The starting design was a 73-residue helical minibinder directed at a GrlR family regulatory protein from Alcaligenaceae.

Target sequence: MSIEALWSVTFVSTTGKQLTAGNGVIVLETGRILGGDSAFTYVGHYKYDPRADQISASLRIRKYGETDMQSVFGPMYDFELELVGKQLSHDTIRLEGHIKDRPQLQIVIAAQRQAELP

Starting design: MLLEAVVKYTNTKDEKYRDEAIRLTKEIIREYLKKGDEESRREAENAILAVAVALVKPPSEVAKMLYEEVRKQ

Structure prediction before any mutation:
């Protein structure tokens, strides 16, 4: 299954008592992740390990907007995620992980293929 | 709690947590349909996004299903 595409992402923070969720878009191409939402940019890298059938990724999330919007982790505006997961079908990916060096700050991500790369 | 049900379903795939997450989200949607304010709208949107993550489905499909179910009750 080719992972390279434009994907929509939906994510939820699994920490704390309040439910926080969000969505955005990413492009996966050549081991690179590029994307964002209305308030944050997402920039990083992914690898696929065929022995484990596992995707691993590291992703820098940085606020670029001047809005009052917070991340799904609250008033954190520049942080790195460490993620692992799998492509579940041609059109779906599931990832989970945490903020780098803060394993209690957890997130789950679902992605849906939206378009092939041009 | 909705978040707890979502996490438990994601970790176990036990359908009772999926059913609980759906039930709680419908309650949040009903509250939004009563109040109609921005806060309740955001809470319903967040709940739908969380269920969509748990089910690994497009949020638009989940929203359509849940609003239809709430309105038919």
């Amino acid at each position: 299954m080719s992972i390279e595409a434009l994907w929509s992402v939906t994510f939820v923070s699994t920490t704390g008592k309040q439910l926080t969720a969000g969505n955005g878009v990413i492009v996966l191409e050549t081991g690179r992740i590029l994307g964002g939402d209305s308030a944050f940019t997402y920039v990083g890298h992914y690898k696929y390990d065929p022995r484990a059938d596992q995707i691993s990724a590291s992703l820098r999330i940085r606020k670029y907007g001047e809005t009052d919007m917070q991340s799904v982790f609250g008033p954190m505006y520049d942080f790195e995620l460490e993620l692992v997961g799998k492509q579940l079908s041609h059109d779906t990916i599931r990832l989970e992980g945490h903020i780098k060096d803060r394993p209690q700050l957890q997130i789950v991500i679902a992605a849906q293929r939206q378009a092939e790369l041009p | 709690m909705l978040l707890e049900a979502v996490v438990k379903y994601t970790n176990t795939k036990d359908e009772k947590y999926r059913d609980e997450a759906i039930r709680l989200t419908k309650e949040i949607i009903r509250e939004y349909l009563k109040k109609g304010d921005e806060e309740s709208r955001r809470e319903a949107e967040n709940a739908i996004l969380a269920v969509a993550v748990a089910l690994v489905k497009p949020p638009s499909e989940v929203a359509k299903m849940l609003y239809e179910e709430v309105r038919k009750q």

The binder lay across a surface of target strands. From its first helix, Leu2 rested on target Leu19, while Leu3 and Val7 met target Thr14. Binder Thr10 made a backbone hydrogen bond to target Arg94, with binder Lys13 nearby. From the third helix, Asn46 and Ala50 contacted target Leu19, Leu49 covered target Thr10, Ala21 and Gly22, and Val53 sat against target Thr10, Phe11, Val12 and Val108. Farther along the binder, Val56 touched target Leu88 and Thr92, Pro58 met target Gln112, and Pro59 lay on target Thr10.

All structures here were computed, so every effect on binding is a prediction and not a measurement. Each step altered the best design so far, called the baseline, and was judged against it.

## Step 1: Threonine at position 59

Consider p.Pro59Thr, which was predicted to worsen binding. At the start of the binder's fourth helix, proline had packed against target Thr10, whereas threonine only grazed it. Proline offers a nonpolar ring and restricts the backbone, and either property may have been missed. Pro59 was retained.

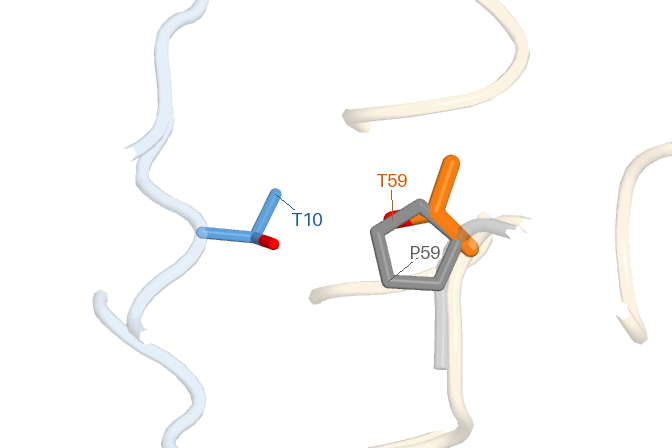
The p.Pro59Thr substitution beside target Thr10, with the old side chain in gray, the new one in orange and target residues in blue. The close-ups each come from a single predicted structure, whose polar contacts are dashed; some don't hold up in repeat predictions, and the text doesn't count them.

## Step 2: Valine at position 59

Given p.Pro59Val, the variant was expected to fall far short of the baseline in binding. No reliable bound arrangement emerged, so its contacts could not be read. Valine resembles threonine in shape but lacks the hydroxyl, which suggested that nonpolar character alone could not replace the proline ring against target Thr10. The baseline stood.

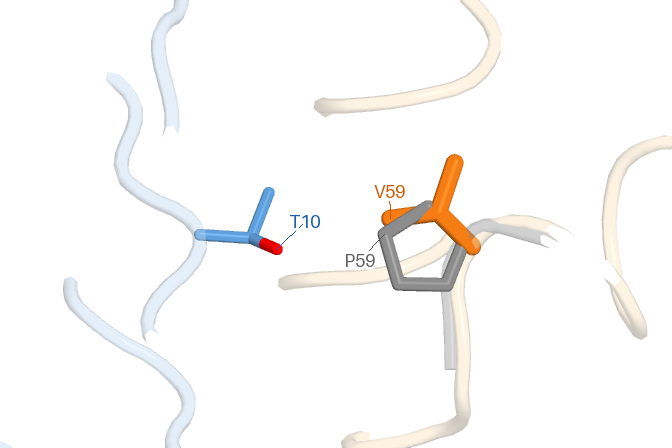
Binder position 59 and target Thr10, shown for p.Pro59Val.

## Step 3: Isoleucine at position 49

After p.Leu49Ile, the binder showed a loss in predicted affinity. Leucine, in the third helix, had covered target Thr10, Ala21 and Gly22; isoleucine kept Ala21 and otherwise met Val12.

The changes spread along the binder. Leu3 gained target Ser13, Val6 gained target Val108, and Asn46 formed a hydrogen bond to the backbone of target Leu19. Meanwhile Val7, Ala50 and Val53 lost target Thr14, Leu19 and Phe11, respectively. Isoleucine branches closer to the backbone than leucine, and that shape may have shifted the helix on the strands. Leucine stayed.

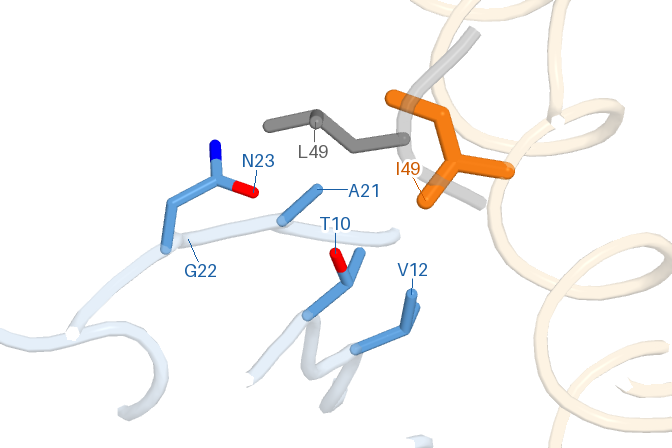
The p.Leu49Ile substitution among target Thr10, Val12, Ala21, Gly22 and Asn23.

## Step 4: Histidine at position 13

For p.Lys13His, the predicted outcome was essentially no change in affinity. The binder's loop lysine had placed a positive charge near target Arg94, and the largely neutral histidine made no consistent target contact. Relieving the apparent repulsion brought no clear benefit, perhaps because a flexible, solvated lysine paid little for it. Lys13 remained.

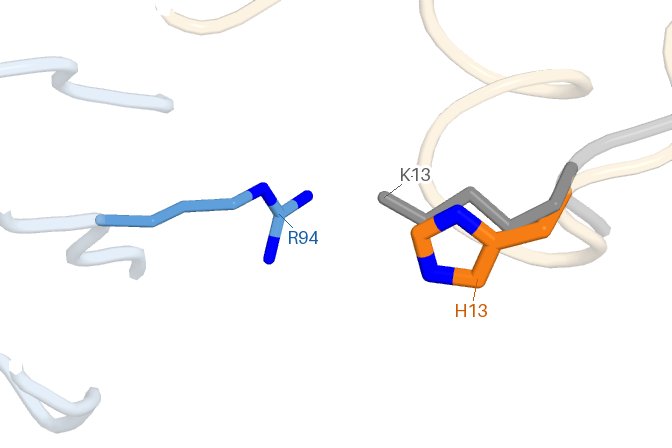
Target Arg94 with the binder substitution p.Lys13His.

## Step 5: Asparagine at position 7

Consider p.Val7Asn, which weakened binding in the model. Both side chains packed from the first helix onto target Thr14, so the contacts alone did not account for the difference. A polar amide may have fitted the threonine less well than compact, nonpolar valine. The substitution was dropped.

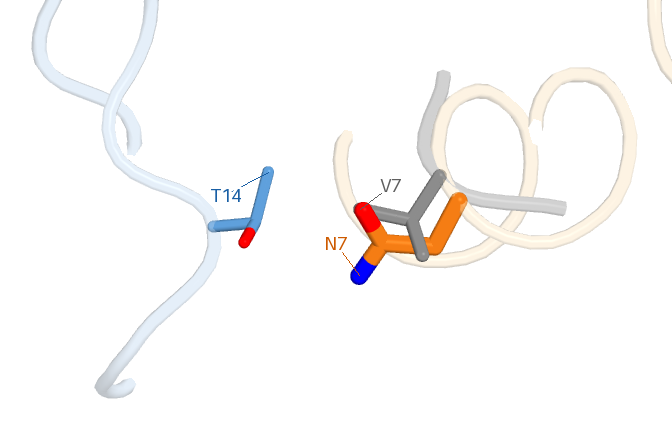
The p.Val7Asn substitution next to target Thr14.

## Step 6: Glutamate at position 57

Given p.Lys57Glu, the variant was expected to surpass the baseline in binding. This binder loop position only brushed target Gln112 before and after, leaving the gain without a direct explanation. Reversing the charge could have altered longer-range electrostatics or steadied the loop ahead of the fourth helix. Glu57 entered the baseline.

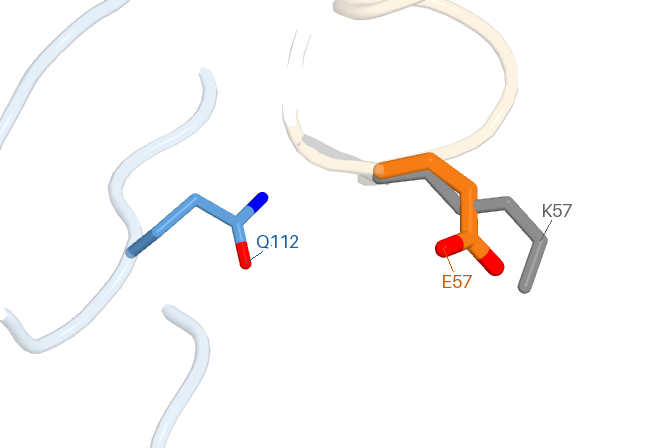
The p.Lys57Glu substitution and target Gln112.

## Step 7: Leucine at position 7

After p.Val7Leu, computed affinity fell below that of the new baseline. Leucine contacted target Thr14 just as valine had. Since a polar and a nonpolar replacement had both fared worse, valine's compact shape may have mattered more than hydrophobicity alone. Val7 was kept.

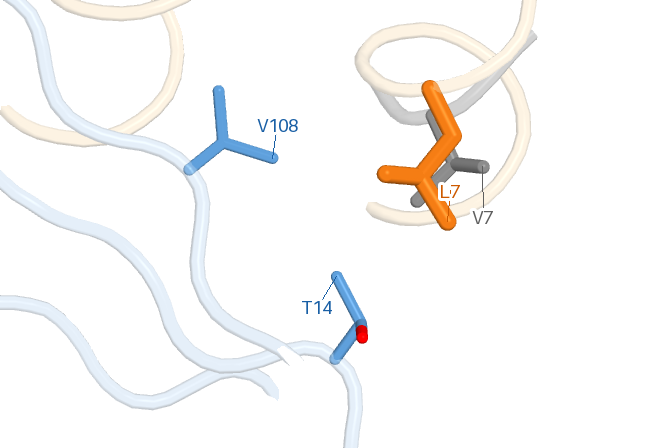
The p.Val7Leu substitution with target Thr14 and Val108.

## Step 8: Isoleucine at position 49 with Glu57

With p.Leu49Ile on the Glu57 baseline, the prediction was a large loss of affinity. Of leucine's partners on the target, isoleucine held only Ala21, giving up Thr10 and Gly22. The direction agreed with step 3, again suggesting that the two isomers were not interchangeable on this patch. Leu49 remained in place.

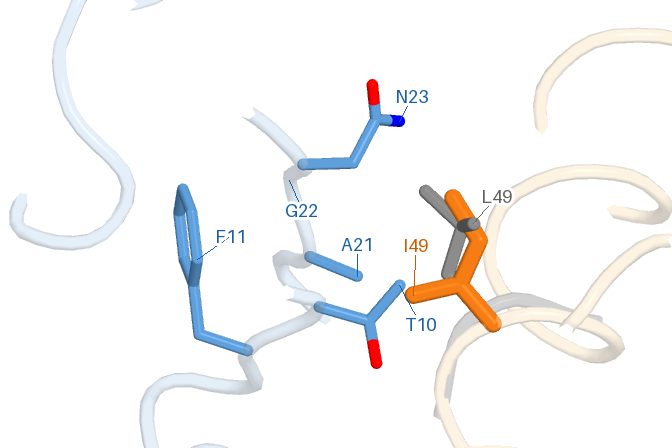
The p.Leu49Ile substitution facing target Thr10, Phe11, Ala21, Gly22 and Asn23.

## Step 9: Alanine at position 53

Consider p.Val53Ala, which was predicted to improve binding. The smaller residue in the third helix still contacted target Thr10, Phe11 and Val12, though it no longer reached Val108. Binder Leu3 gained target Lys17 and Leu19, and binder Val6 also gained Leu19. Binder Asn46 and Val56 lost target Leu19 and Thr92, respectively.

Removing bulk may have let the binder settle differently, bringing its first helix toward target Leu19. Ala53 was carried forward alongside Glu57.

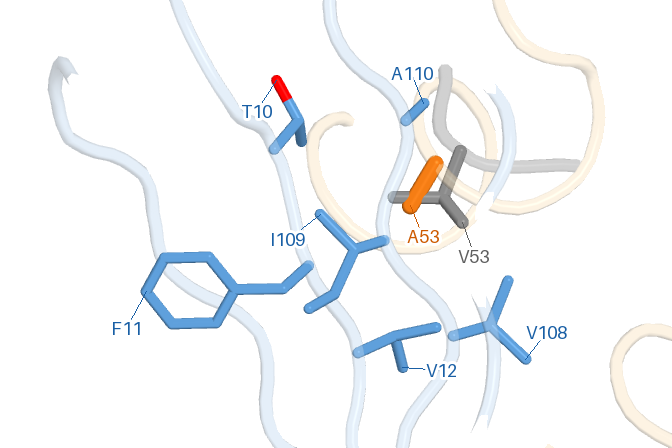
The p.Val53Ala substitution against target Thr10, Phe11, Val12, Val108, Ile109 and Ala110.

## Step 10: Phenylalanine at position 3

Given p.Leu3Phe, the variant was expected to bind far more weakly than the baseline. In the first helix, leucine had been lying on target Lys17, Gln18 and Leu19. The aromatic ring occupied a different patch, formed by target Val12, Ser13, Thr14 and Gln106.

Binder Val6 moved from target Leu19 to Val108, and binder Thr10 from target Val108 to Arg94. Binder Val7 lost target Thr14, while Val56 regained target Thr92. In this background, the ring appeared to disturb the seating that had accompanied Ala53. The baseline kept Leu3.

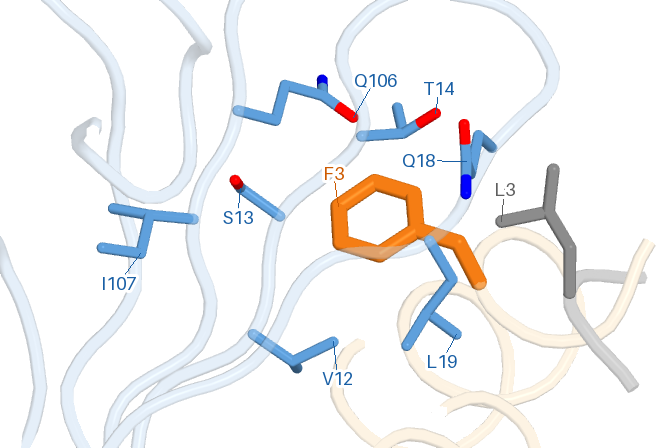
The p.Leu3Phe substitution with target Val12, Ser13, Thr14, Gln18, Leu19, Gln106 and Ile107.

## Step 11: Leucine at position 7 with Ala53

After p.Val7Leu on the Ala53 baseline, the binder showed a steep drop in modeled affinity. Once more, both residues packed on target Thr14, and the contacts offered no explanation. The result was consistent with a preference for the shorter side chain while position 7 lay against that threonine. Valine stayed.

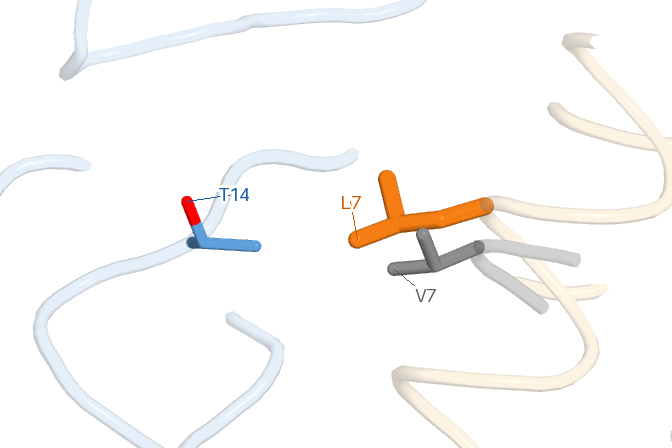
Target Thr14 beside the binder substitution p.Val7Leu.

## Step 12: Lysine at position 49

For p.Leu49Lys, the predicted outcome was a large loss of affinity. Lysine preserved leucine's contacts with target Thr10, Ala21 and Gly22, and extended to target Asn23, forming a hydrogen bond. Elsewhere, binder Val6 lost target Leu19. In this setting, the new bond may not have repaid the cost of partly burying a charge and loosening the first helix. The variant was set aside.

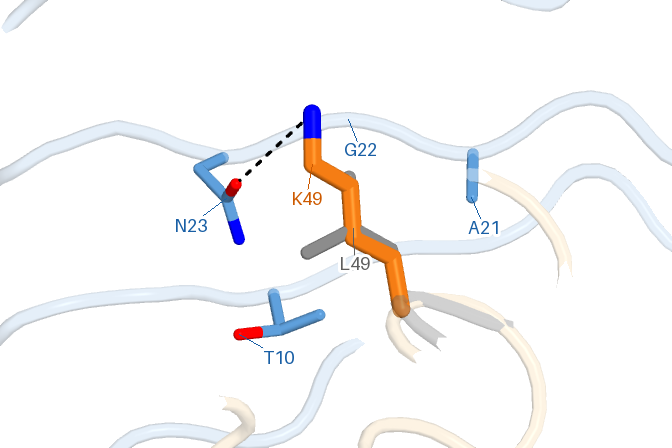
The p.Leu49Lys substitution alongside target Thr10, Ala21, Gly22 and Asn23.

## Step 13: Valine at position 49

Consider p.Leu49Val, which sharply weakened predicted binding. Valine contacted target Thr10 and Ala21 but fell short of Gly22. Binder Val6 lost target Leu19 and Ala53 lost target Val12, while binder Thr10 gained target Arg94. Like isoleucine, valine branches at the beta carbon, a shape that seemed poorly suited to this helical position. The baseline was unchanged.

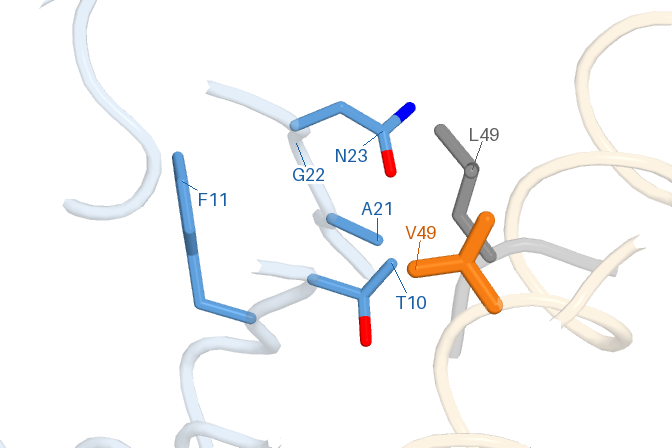
The p.Leu49Val substitution near target Thr10, Phe11, Ala21, Gly22 and Asn23.

## Step 14: Positions 6, 50 and 58

Given p.Val6Leu/p.Ala50Asn/p.Pro58Leu, the variant was expected to trail the baseline by a wide margin. Previously, binder Val6 had contacted target Leu19, Ala50 had lain on target Val12 and Leu19, and the loop residue Pro58 had met target Gln112. The variant could not be placed on the target with confidence.

Crowding around target Leu19, a polar amide on a nonpolar patch and a more flexible loop were all plausible causes, but their effects could not be separated. None of these substitutions was kept.

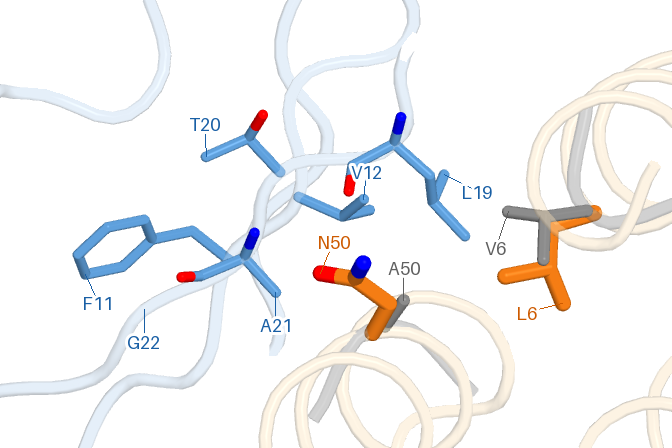
The p.Ala50Asn and p.Val6Leu substitutions, with the variant laid onto the earlier design's pose, near target Phe11, Val12, Leu19, Thr20, Ala21 and Gly22.

## Step 15: Positions 3, 49 and 53

After p.Leu3Phe/p.Leu49Lys/p.Ala53Val, the binder showed a gain in predicted affinity. Phe3 left leucine's site on target Lys17, Gln18 and Leu19 for Val12, Ser13, Thr14 and Gln106. Lys49 kept target Thr10 and Ala21, gave up Gly22 and hydrogen-bonded to Asn23. Val53 retained alanine's contacts and added target Val108, Ile109 and Ala110.

Binder Ala54 gained a backbone hydrogen bond to target Arg94, and binder Asn46 gained target Ala21. Binder Thr10 moved from target Val108 to Arg94, while Val6 and Val7 lost target Leu19 and Thr14, respectively.

Each of these substitutions, or in valine's case the residue it restored, had fared worse in an earlier single comparison. Together they may have supported a different seating of the helices, so no one of them could take the credit. All three entered the baseline.

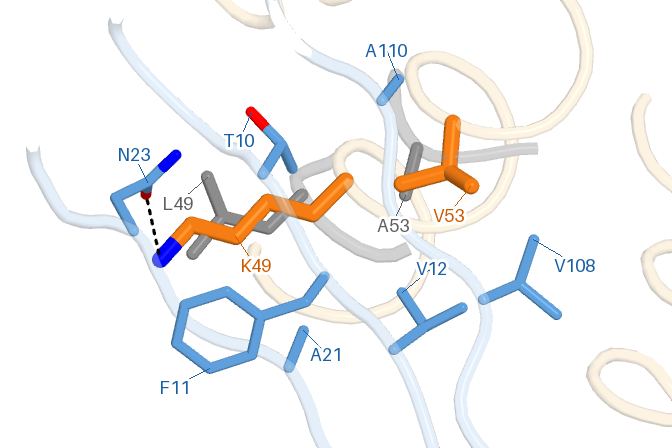
The p.Ala53Val and p.Leu49Lys substitutions with target Thr10, Phe11, Val12, Ala21, Asn23, Val108 and Ala110.

## Step 16: Positions 7, 10 and 32

For p.Val7Leu/p.Thr10Ala/p.Tyr32Phe, the prediction was roughly unchanged affinity. Binder Val7 had only skimmed target Gln106 and Val108, and leucine did likewise, also brushing Glu96. Binder Ala10 packed on target Arg94 as threonine had. Position 32, in the second helix, had no lasting target contact with either ring.

Leucine may have been tolerated because position 7 no longer pressed on target Thr14, although offsetting effects could not be excluded. The baseline was retained.

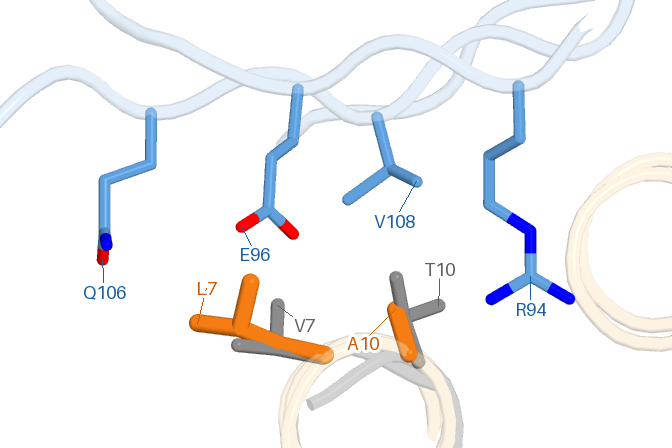
The p.Thr10Ala and p.Val7Leu substitutions with target Arg94, Glu96, Gln106 and Val108.

## The resulting design

The best design was that of step 15, which differed from the start by p.Leu3Phe/p.Leu49Lys/p.Lys57Glu, position 53 having returned to valine. It was predicted to bind far better than the starting design, through a confidently modeled interface.

Final sequence: MLFEAVVKYTNTKDEKYRDEAIRLTKEIIREYLKKGDEESRREAENAIKAVAVALVEPPSEVAKMLYEEVRKQ

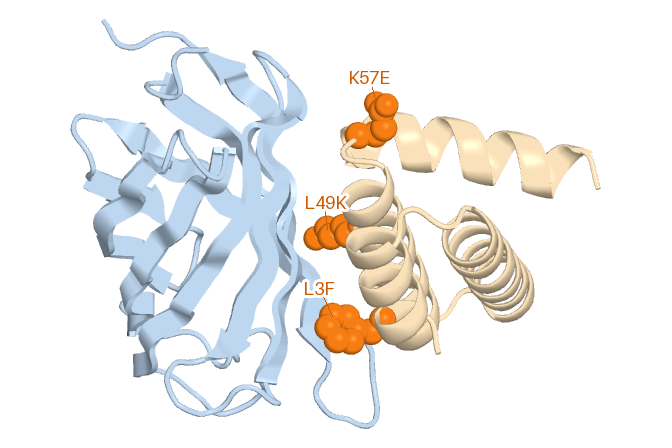
The whole final complex, with the target in pale blue, the binder in pale orange and side chains that differ from the start as orange spheres.

## What the target favored

The predictions favored broad, mostly nonpolar coverage of the target's strands, with hydrogen bonds to Asn23 and Arg94. Three binder residues were favored as a set: aromatic Phe3 over target Val12 to Thr14 and Gln106, long Lys49 reaching target Asn23, and compact Val53 spanning target Thr10 to Val12 and Val108 to Ala110. With leucine at positions 3 and 49, alanine was preferred at 53.

Around that core, the modeled interface used binder Leu2 and small Ala50 on target Leu19, Val56 on target Leu88 and Thr92, and Pro58 on target Gln112. Binder Thr10 and Ala54 engaged target Arg94. The predictions also favored proline at binder position 59, against target Thr10, and glutamate over lysine at 57, despite its scant contact.

They argued against beta-branched residues at 49 or 59, against asparagine or leucine at 7 while it packed on target Thr14, and against introducing Phe3 or Lys49 singly beside Ala53. For this target, the predicted value of a side chain depended strongly on the residues that accompanied it.